User: The target is a DUF600 family protein from Eubacteriales: MIFEDAFTEKQSEIISMFLEVIGDNVDTIYVFIQSDEWSAMETCAFGVKGSILGNLEAGISDKDILEIFDVIEDEIIPELEDICKEYDMPMPQEFRYVYNVASGAFDSNYRYGEELSALEDYNSGIEAQKWIDSFKV
The starting design is a 70-residue minibinder: MVDNYFFISVRDPEGKKAKVIPVKPSEFSGSFLDKLEEFAKEVFSDDEFEKIMKRLIKEAEEAIEYLKKQ

The two are predicted to dock like this:
């Protein structure tokens, strides 16, 4: 198995967890993850008929969302770090996912520590909200 | 405003998850910042604590303020 296969298989588990909790009304899943040596932040949003909604407005319980984030922090991120270390590859410090439910299209984008540390005003919460807002009409 | 859940964790010096702080903009309060400060002081040295806490508090305040304007 090559690095790209191991890495993408692991990150697709994140989308699979969201697919288990969304209703038929959700057409798009947005996931933002920032993780570094000091802290981590995850958030998400849901596309519904041209609007981008939080979990409650999209019909998804807080409990389900918090359980998904727990798994990301406790299992997925450490496993991605282990894969990166095993293959001698850099671990991304920022992940941006867009998943289209009907088509199955999965768009992933990464930024790395050197990029982020060069930004004097980086704020993961603001970056996530700006990114989510960029998809609004 | 989209009231998205922000799932914030603070890590110990060995890189392990030490504290999880789930935050919604609608539920944010000053007591969360106080508790984050107390926790980080238990985990980090005085020099590391000052740097990390200043950063995390500033980031949380700015992010919440931004989200409430949206």
């Amino acid at each position: 198995m090559i690095f790209e296969d191991a890495f993408t298989e692991k990150q697709s588990e994140i989308i699979s967890m969201f697919l288990e909790v969304i209703g038929d009304n959700v057409d798009t899943i947005y996931v933002f993850i920032q993780s570094d040596e000091w802290s981590a932040m995850e958030t998400c949003a849901f596309g519904v008929k041209g609007s981008i909604l939080g979990n409650l407005e999209a019909g998804i319980s807080d409990k389900d969302i918090l359980e998904i984030f727990d798994v990301i922090e406790d299992e997925i991120i450490p496993e991605l770090e282990d894969i990166c270390k095993e293959y001698d590859m850099p671990m991304p410090q920022e992940f941006r996912y867009v998943y289209n439910v009907a088509s199955g299209a999965f768009d992933s984008n990464y930024r790395y520590g050197e990029e982020l540390s060069a930004l004097e005003d980086y704020n993961s919460g603001i970056e996530a909200q700006k990114w989510i807002d960029s998809f609004k009409v | 405003m989209v009231d998205n859940y922000f799932f914030i964790s603070v890590r110990d010096p060995e890189g392990k998850k030490a504290k999880v702080i789930p935050v919604k903009p609608s539920e944010f309060s000053g007591s969360f910042l106080d508790k984050l400060e107390e926790f980080a002081k238990e985990v980090f040295s005085d020099d590391e604590f000052e740097k990390i806490m200043k950063r995390l508090i500033k980031e949380a305040e700015e992010a919440i303020e931004y989200l409430k304007k949206q």
Where does it sit?

Expert: The binder's first strand pairs with the target backbone at W38, A40 and E42, and binder F7 rests against target L66 and F69. The binder's second helix touches target W38 and the helix carrying G125, I126 and Q129. All structures and shifts in binding here are computed, not measured.

User: Does A63R improve affinity?

Expert: No, predicted affinity drops. Binder A63 lies against target G125, and with arginine the binder has no reliable placement. A long, charged side chain may suit this helix surface poorly.

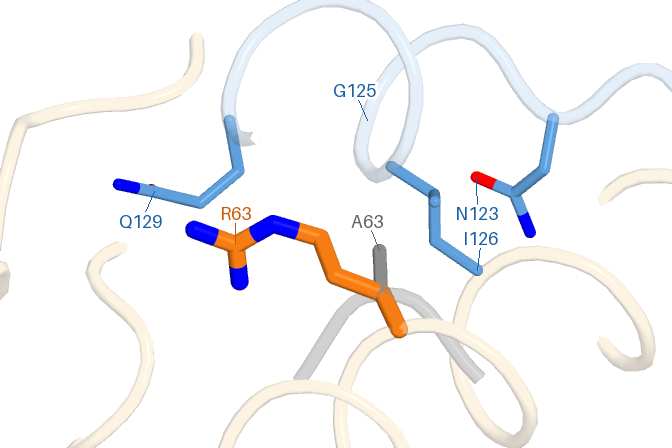
A63R, with the old side chain gray, the new one orange, and target N123, G125, I126 and Q129 blue. Each close-up shows one of several predicted models, with close polar atoms joined by dashes; only those that persist from model to model count as bonds in the text.

User: Could R11W boost binding?

Expert: No, it is predicted to reduce binding. Binder R11 hydrogen-bonds to target S35 and D36, leans on W38 and forms a salt bridge with E73. The variant yields no trustworthy complex, perhaps because the indole is too bulky here.

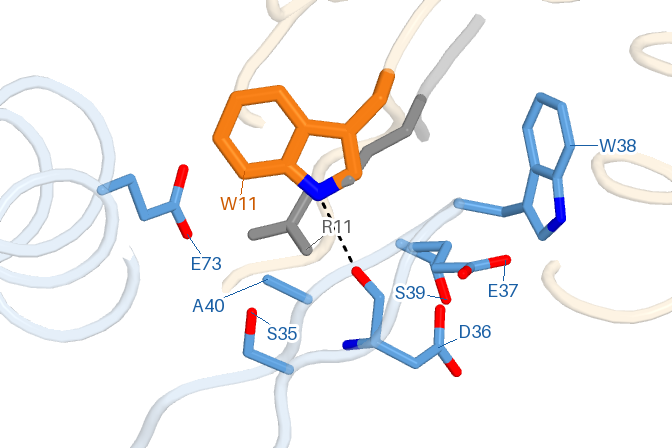
R11W beside target S35, D36, W38 and E73.

User: Imagine a variant with Y5I and E59R. How does its affinity compare?

Expert: Its modelled affinity is lower. Binder Y5 touches target D62 and L66, while binder E59 meets target N123. The variant's position is uncertain, and neither change can be blamed alone.

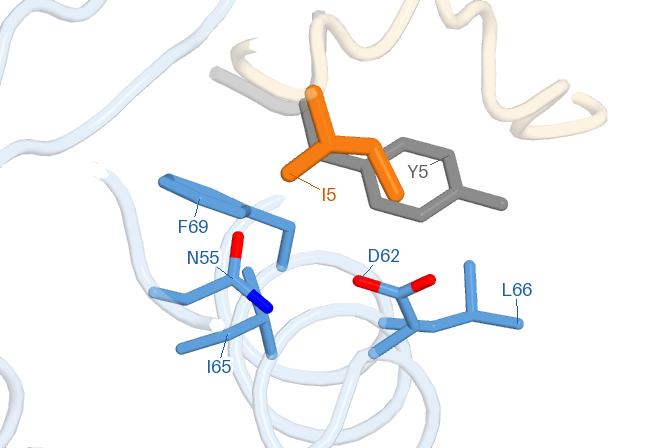
Y5I near target D62, I65, L66 and F69.

User: Do N4W and R55A compromise recognition?

Expert: No, predicted recognition is about the same. Binder N4 only grazes the target, whereas W4 settles against target T43 and G125. R55A removes a salt bridge to target D36 and a hydrogen bond to S39. The binder also shifts, its Y5 replacing F7 in backbone pairing with target E42. Gains and losses may cancel, and the starting design remains the parent sequence.

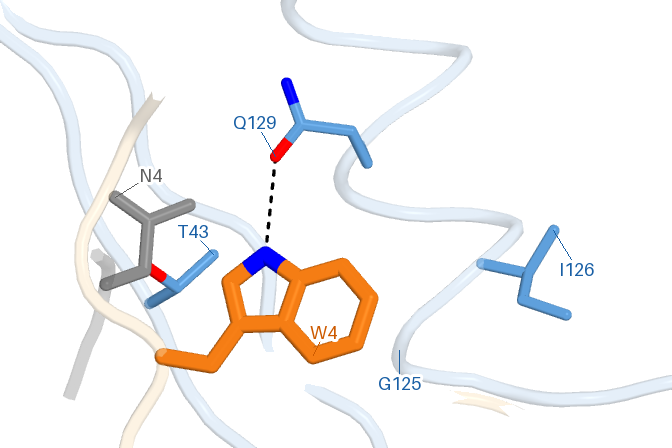
N4W near target T43 and G125, with the old binder laid onto the new pose.

User: Do N4A, R11K and F44Y together improve affinity?

Expert: No, computed affinity is steady, so none is kept. Binder A4 makes no lasting contact. K11 retains arginine's hydrogen bonds but lacks its salt bridge to target E73, and Y44 trades packing against target W38 for a hydrogen bond to its backbone.

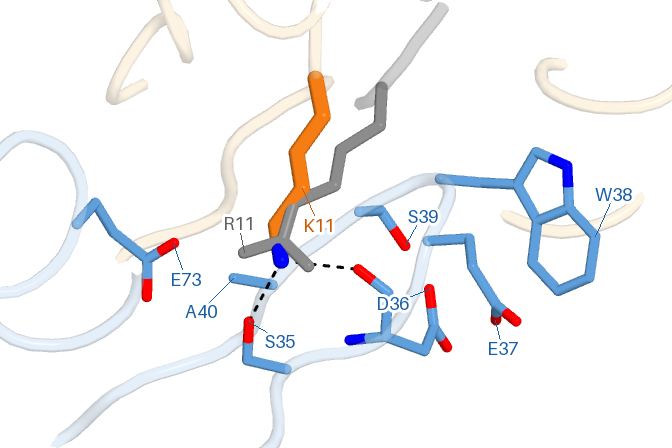
R11K among target S35, D36, W38, S39 and E73.

User: Could K58Q strengthen binding?

Expert: No, binding is expected to stay level. Binder K58 merely brushes target N123 and glutamine finds no steady partner, so little seems to be at stake. The parent sequence stays.

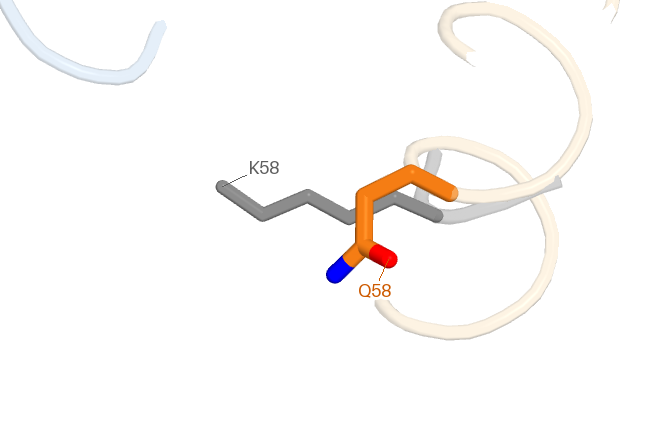
K58Q, with no target residue near enough to draw.

User: Suppose the variant carries F6H and A63F. How does it compare?

Expert: Its predicted affinity is higher, and it becomes the parent sequence. Binder H6 keeps the packing against target M41, T43 and G125, and adds packing and a hydrogen bond with Q129. Binder F63 covers target I126 and Q129 as well as G125. A polar ring and a broader nonpolar face plausibly suit this helix, though their contributions cannot be separated.

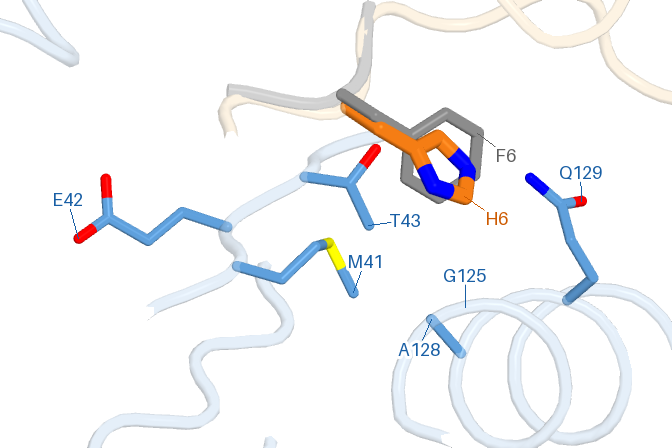
F6H beside target M41, T43, G125 and Q129.

User: Does K24N compromise recognition?

Expert: Yes, predicted recognition suffers. In this parent sequence, binder K24 only skims target L56 and D62, and asparagine holds no contact. Losing a positive charge near D62 may matter, as may binder P22 leaving target L66, but the contacts give no firm explanation.

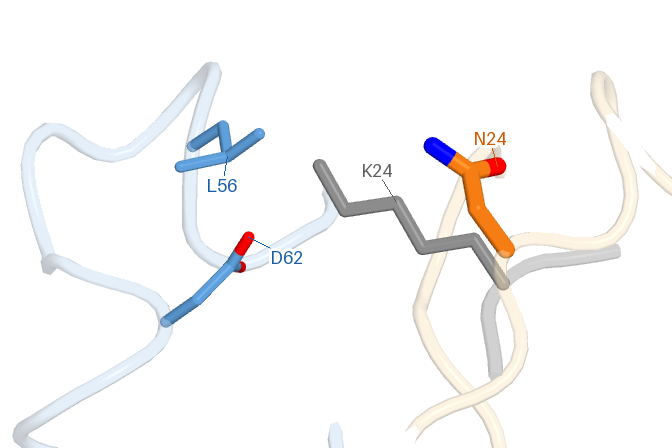
K24N near target L56 and D62.

User: Does F63W improve affinity?

Expert: No, modelled affinity falls. Binder F63 spans target G125, I126 and Q129, while tryptophan keeps only G125. The larger ring apparently fits the helix less well.

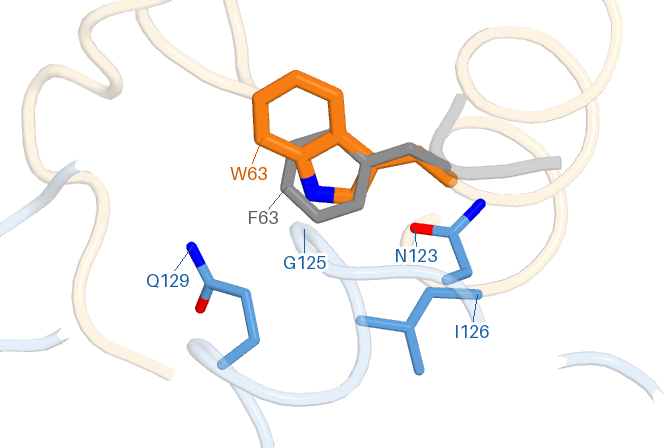
F63W beside target G125, I126 and Q129.

User: Could V2T with Y66K boost binding?

Expert: No, the pair is predicted to reduce binding sharply. Binder V2 sits against target I52 and L53, and binder Y66 against target I126 and K130. The variant cannot be placed with confidence. Both changes make packing residues more polar, and lysine might repel target K130, but either could be responsible.

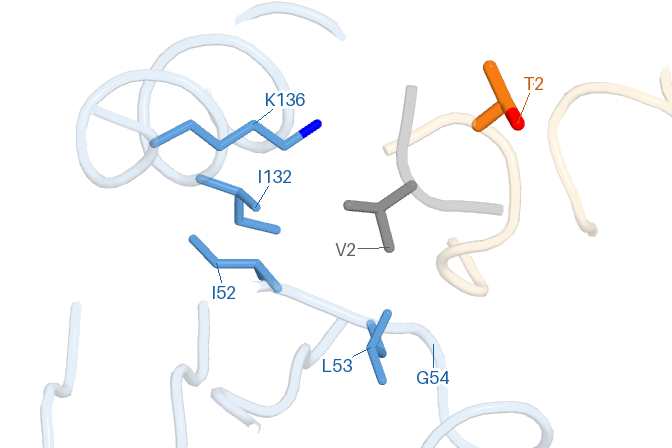
V2T near target I52, L53 and I132, with the variant laid onto the earlier design's pose.

User: Imagine R11K as the only difference from the parent sequence. How does affinity compare?

Expert: Predicted affinity is higher, and the change is carried forward. Binder K11 preserves the hydrogen bonds and the salt bridge to target E73, and adds packing against S39. Farther away, binder V2 gains contacts with target Q129, D133 and K136. The slimmer side chain may fit better. Its earlier, neutral appearance involves two other changes and a different parent sequence.

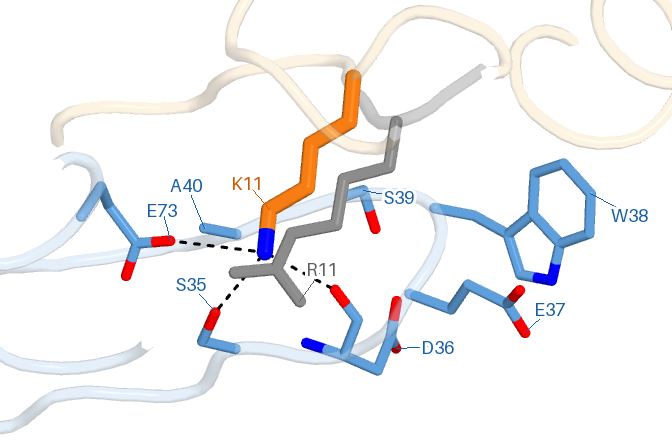
R11K beside target S35, D36, W38, S39 and E73.

User: Does M1Q impair recognition?

Expert: Yes, computed recognition weakens. Binder M1 lies against target Q129, which glutamine hardly reaches, and binder V2 loses contact with target I132, D133 and K136. Methionine's greasier side chain may help seat this end of the binder.

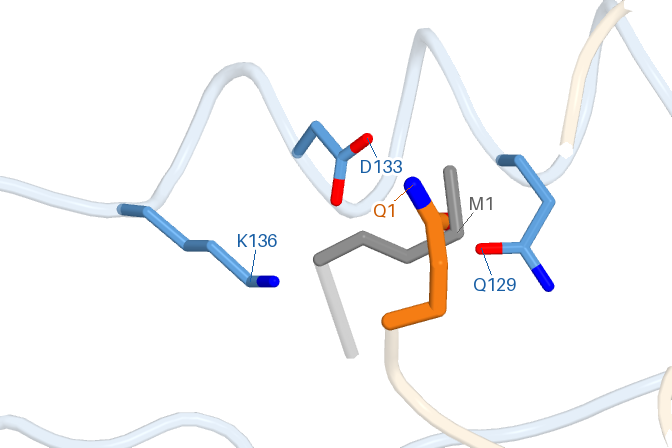
M1Q near target Q129, D133 and K136.

User: Do Y5H, I52F and E59F raise affinity?

Expert: No, predicted affinity drops. Binder H5 keeps the hydrogen bonds to target T43 and D62, and binder F59 spreads over target N123, S124 and G125. However, binder F52 largely loses isoleucine's packing against target W38, and binder R55 loses its hydrogen bond to target S39. Those losses may outweigh the gains, though no change is isolated.

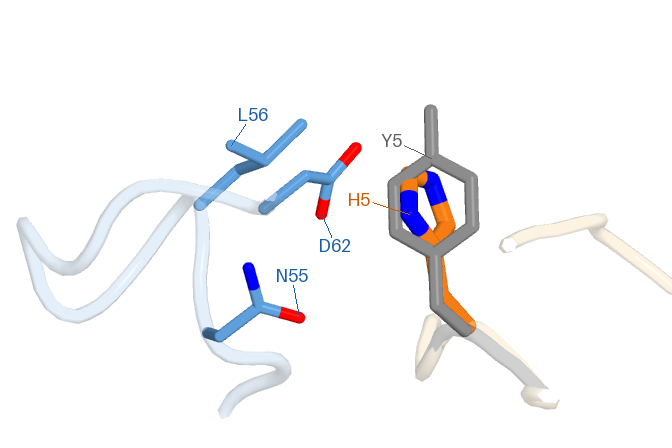
Y5H near target N55, L56 and D62.

User: Could Y5L boost binding?

Expert: Yes, it is predicted to boost binding, and it joins the parent sequence. Binder Y5 touches target L56 and hydrogen-bonds to D62. Leucine instead nestles against target I65 and L66, keeping the backbone bond to T43. That nonpolar patch seems a good match for leucine. Whether isoleucine could serve is unclear, since Y5I comes paired with E59R.

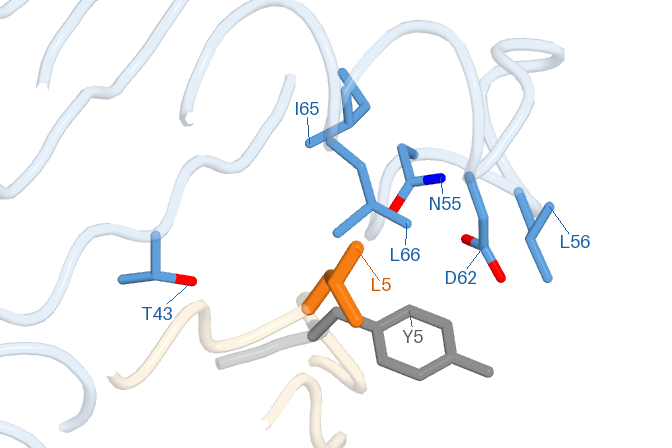
Y5L among target T43, L56, D62, I65 and L66.

User: Picture a variant with D3N, K11F and E62D. How does it compare?

Expert: Its modelled affinity is higher, and all three changes are kept. Binder F11 gives up hydrogen bonds to target S35 and D36, retains backbone pairing with W38, and lies across W38, S39, A40 and E73. Binder N3 remains peripheral, and shortening binder E62 removes a hydrogen bond to target N123. The ring's wider packing is a plausible cause, but the credit belongs to the set.

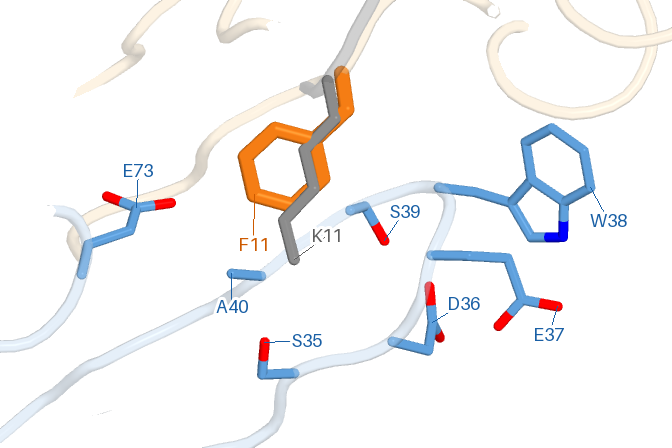
K11F beside target W38, S39, A40 and E73.

User: Does F7W compromise recognition?

Expert: Yes, predicted recognition is compromised. Binder W7 keeps phenylalanine's contacts with target E42, L66 and F69, adding packing against D70 and a hydrogen bond to E73. Elsewhere, binder H6, E48 and R55 lose contacts with target G125, W38 and S39, respectively. Accommodating the bigger ring may unsettle the rest of the interface.

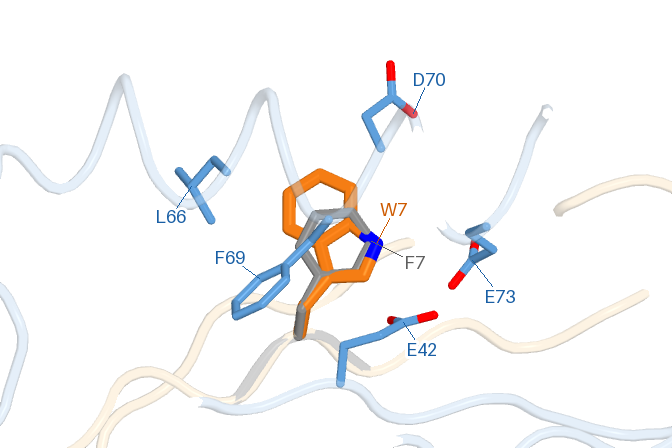
F7W among target E42, L66, F69, D70 and E73.

User: Does F44Y improve affinity?

Expert: No, computed affinity holds steady, and the change is not kept. Neither ring at binder position 44 touches the target consistently, which may explain why the hydroxyl matters little, although some contacts elsewhere lapse.

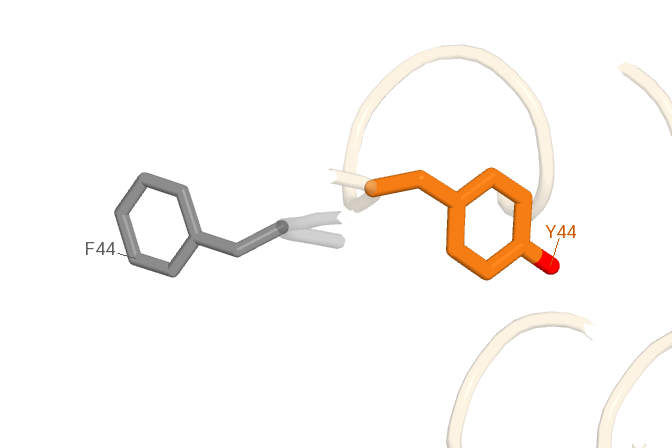
F44Y, with no target residue close enough to show.

User: Which design comes out best overall?

Expert: The one carrying D3N, Y5L, F6H, R11F, E62D and A63F, which has a confidently modelled interface and is predicted to bind far better than the start: MVNNLHFISVFDPEGKKAKVIPVKPSEFSGSFLDKLEEFAKEVFSDDEFEKIMKRLIKEAEDFIEYLKKQ

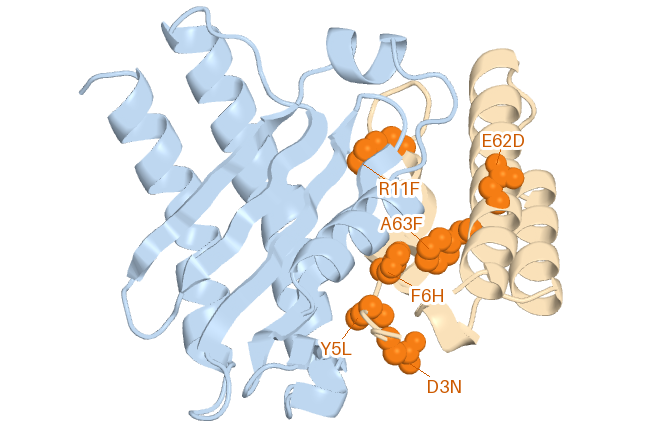
The final complex, with the target pale blue, the binder pale orange and side chains that differ from the start as orange spheres.

User: What does this target want from a binder?

Expert: The predictions favor backbone bonds from binder positions 5, 7, 9 and 11 to target T43, E42, A40 and W38, surrounded by well-fitted side chains. Leucine at 5 suits target I65 and L66, and phenylalanine at 7 suits target L66 and F69. At 11, lysine is favored over arginine as a single change, and phenylalanine does better still alongside D3N and E62D.

Against the target helix from G125 to K130, the predictions favor binder H6 and F63 as a pair, with Y66 retained. They also support keeping binder V2 by target I52 and L53, and binder I52 by target W38, though the evidence for positions 2, 52 and 66 comes from combined changes.

They disfavor tryptophan at binder positions 7, 11 and 63, arginine at 63, M1Q, K24N and especially V2T with Y66K. Throughout, a side chain's fit appears to count for more than its size.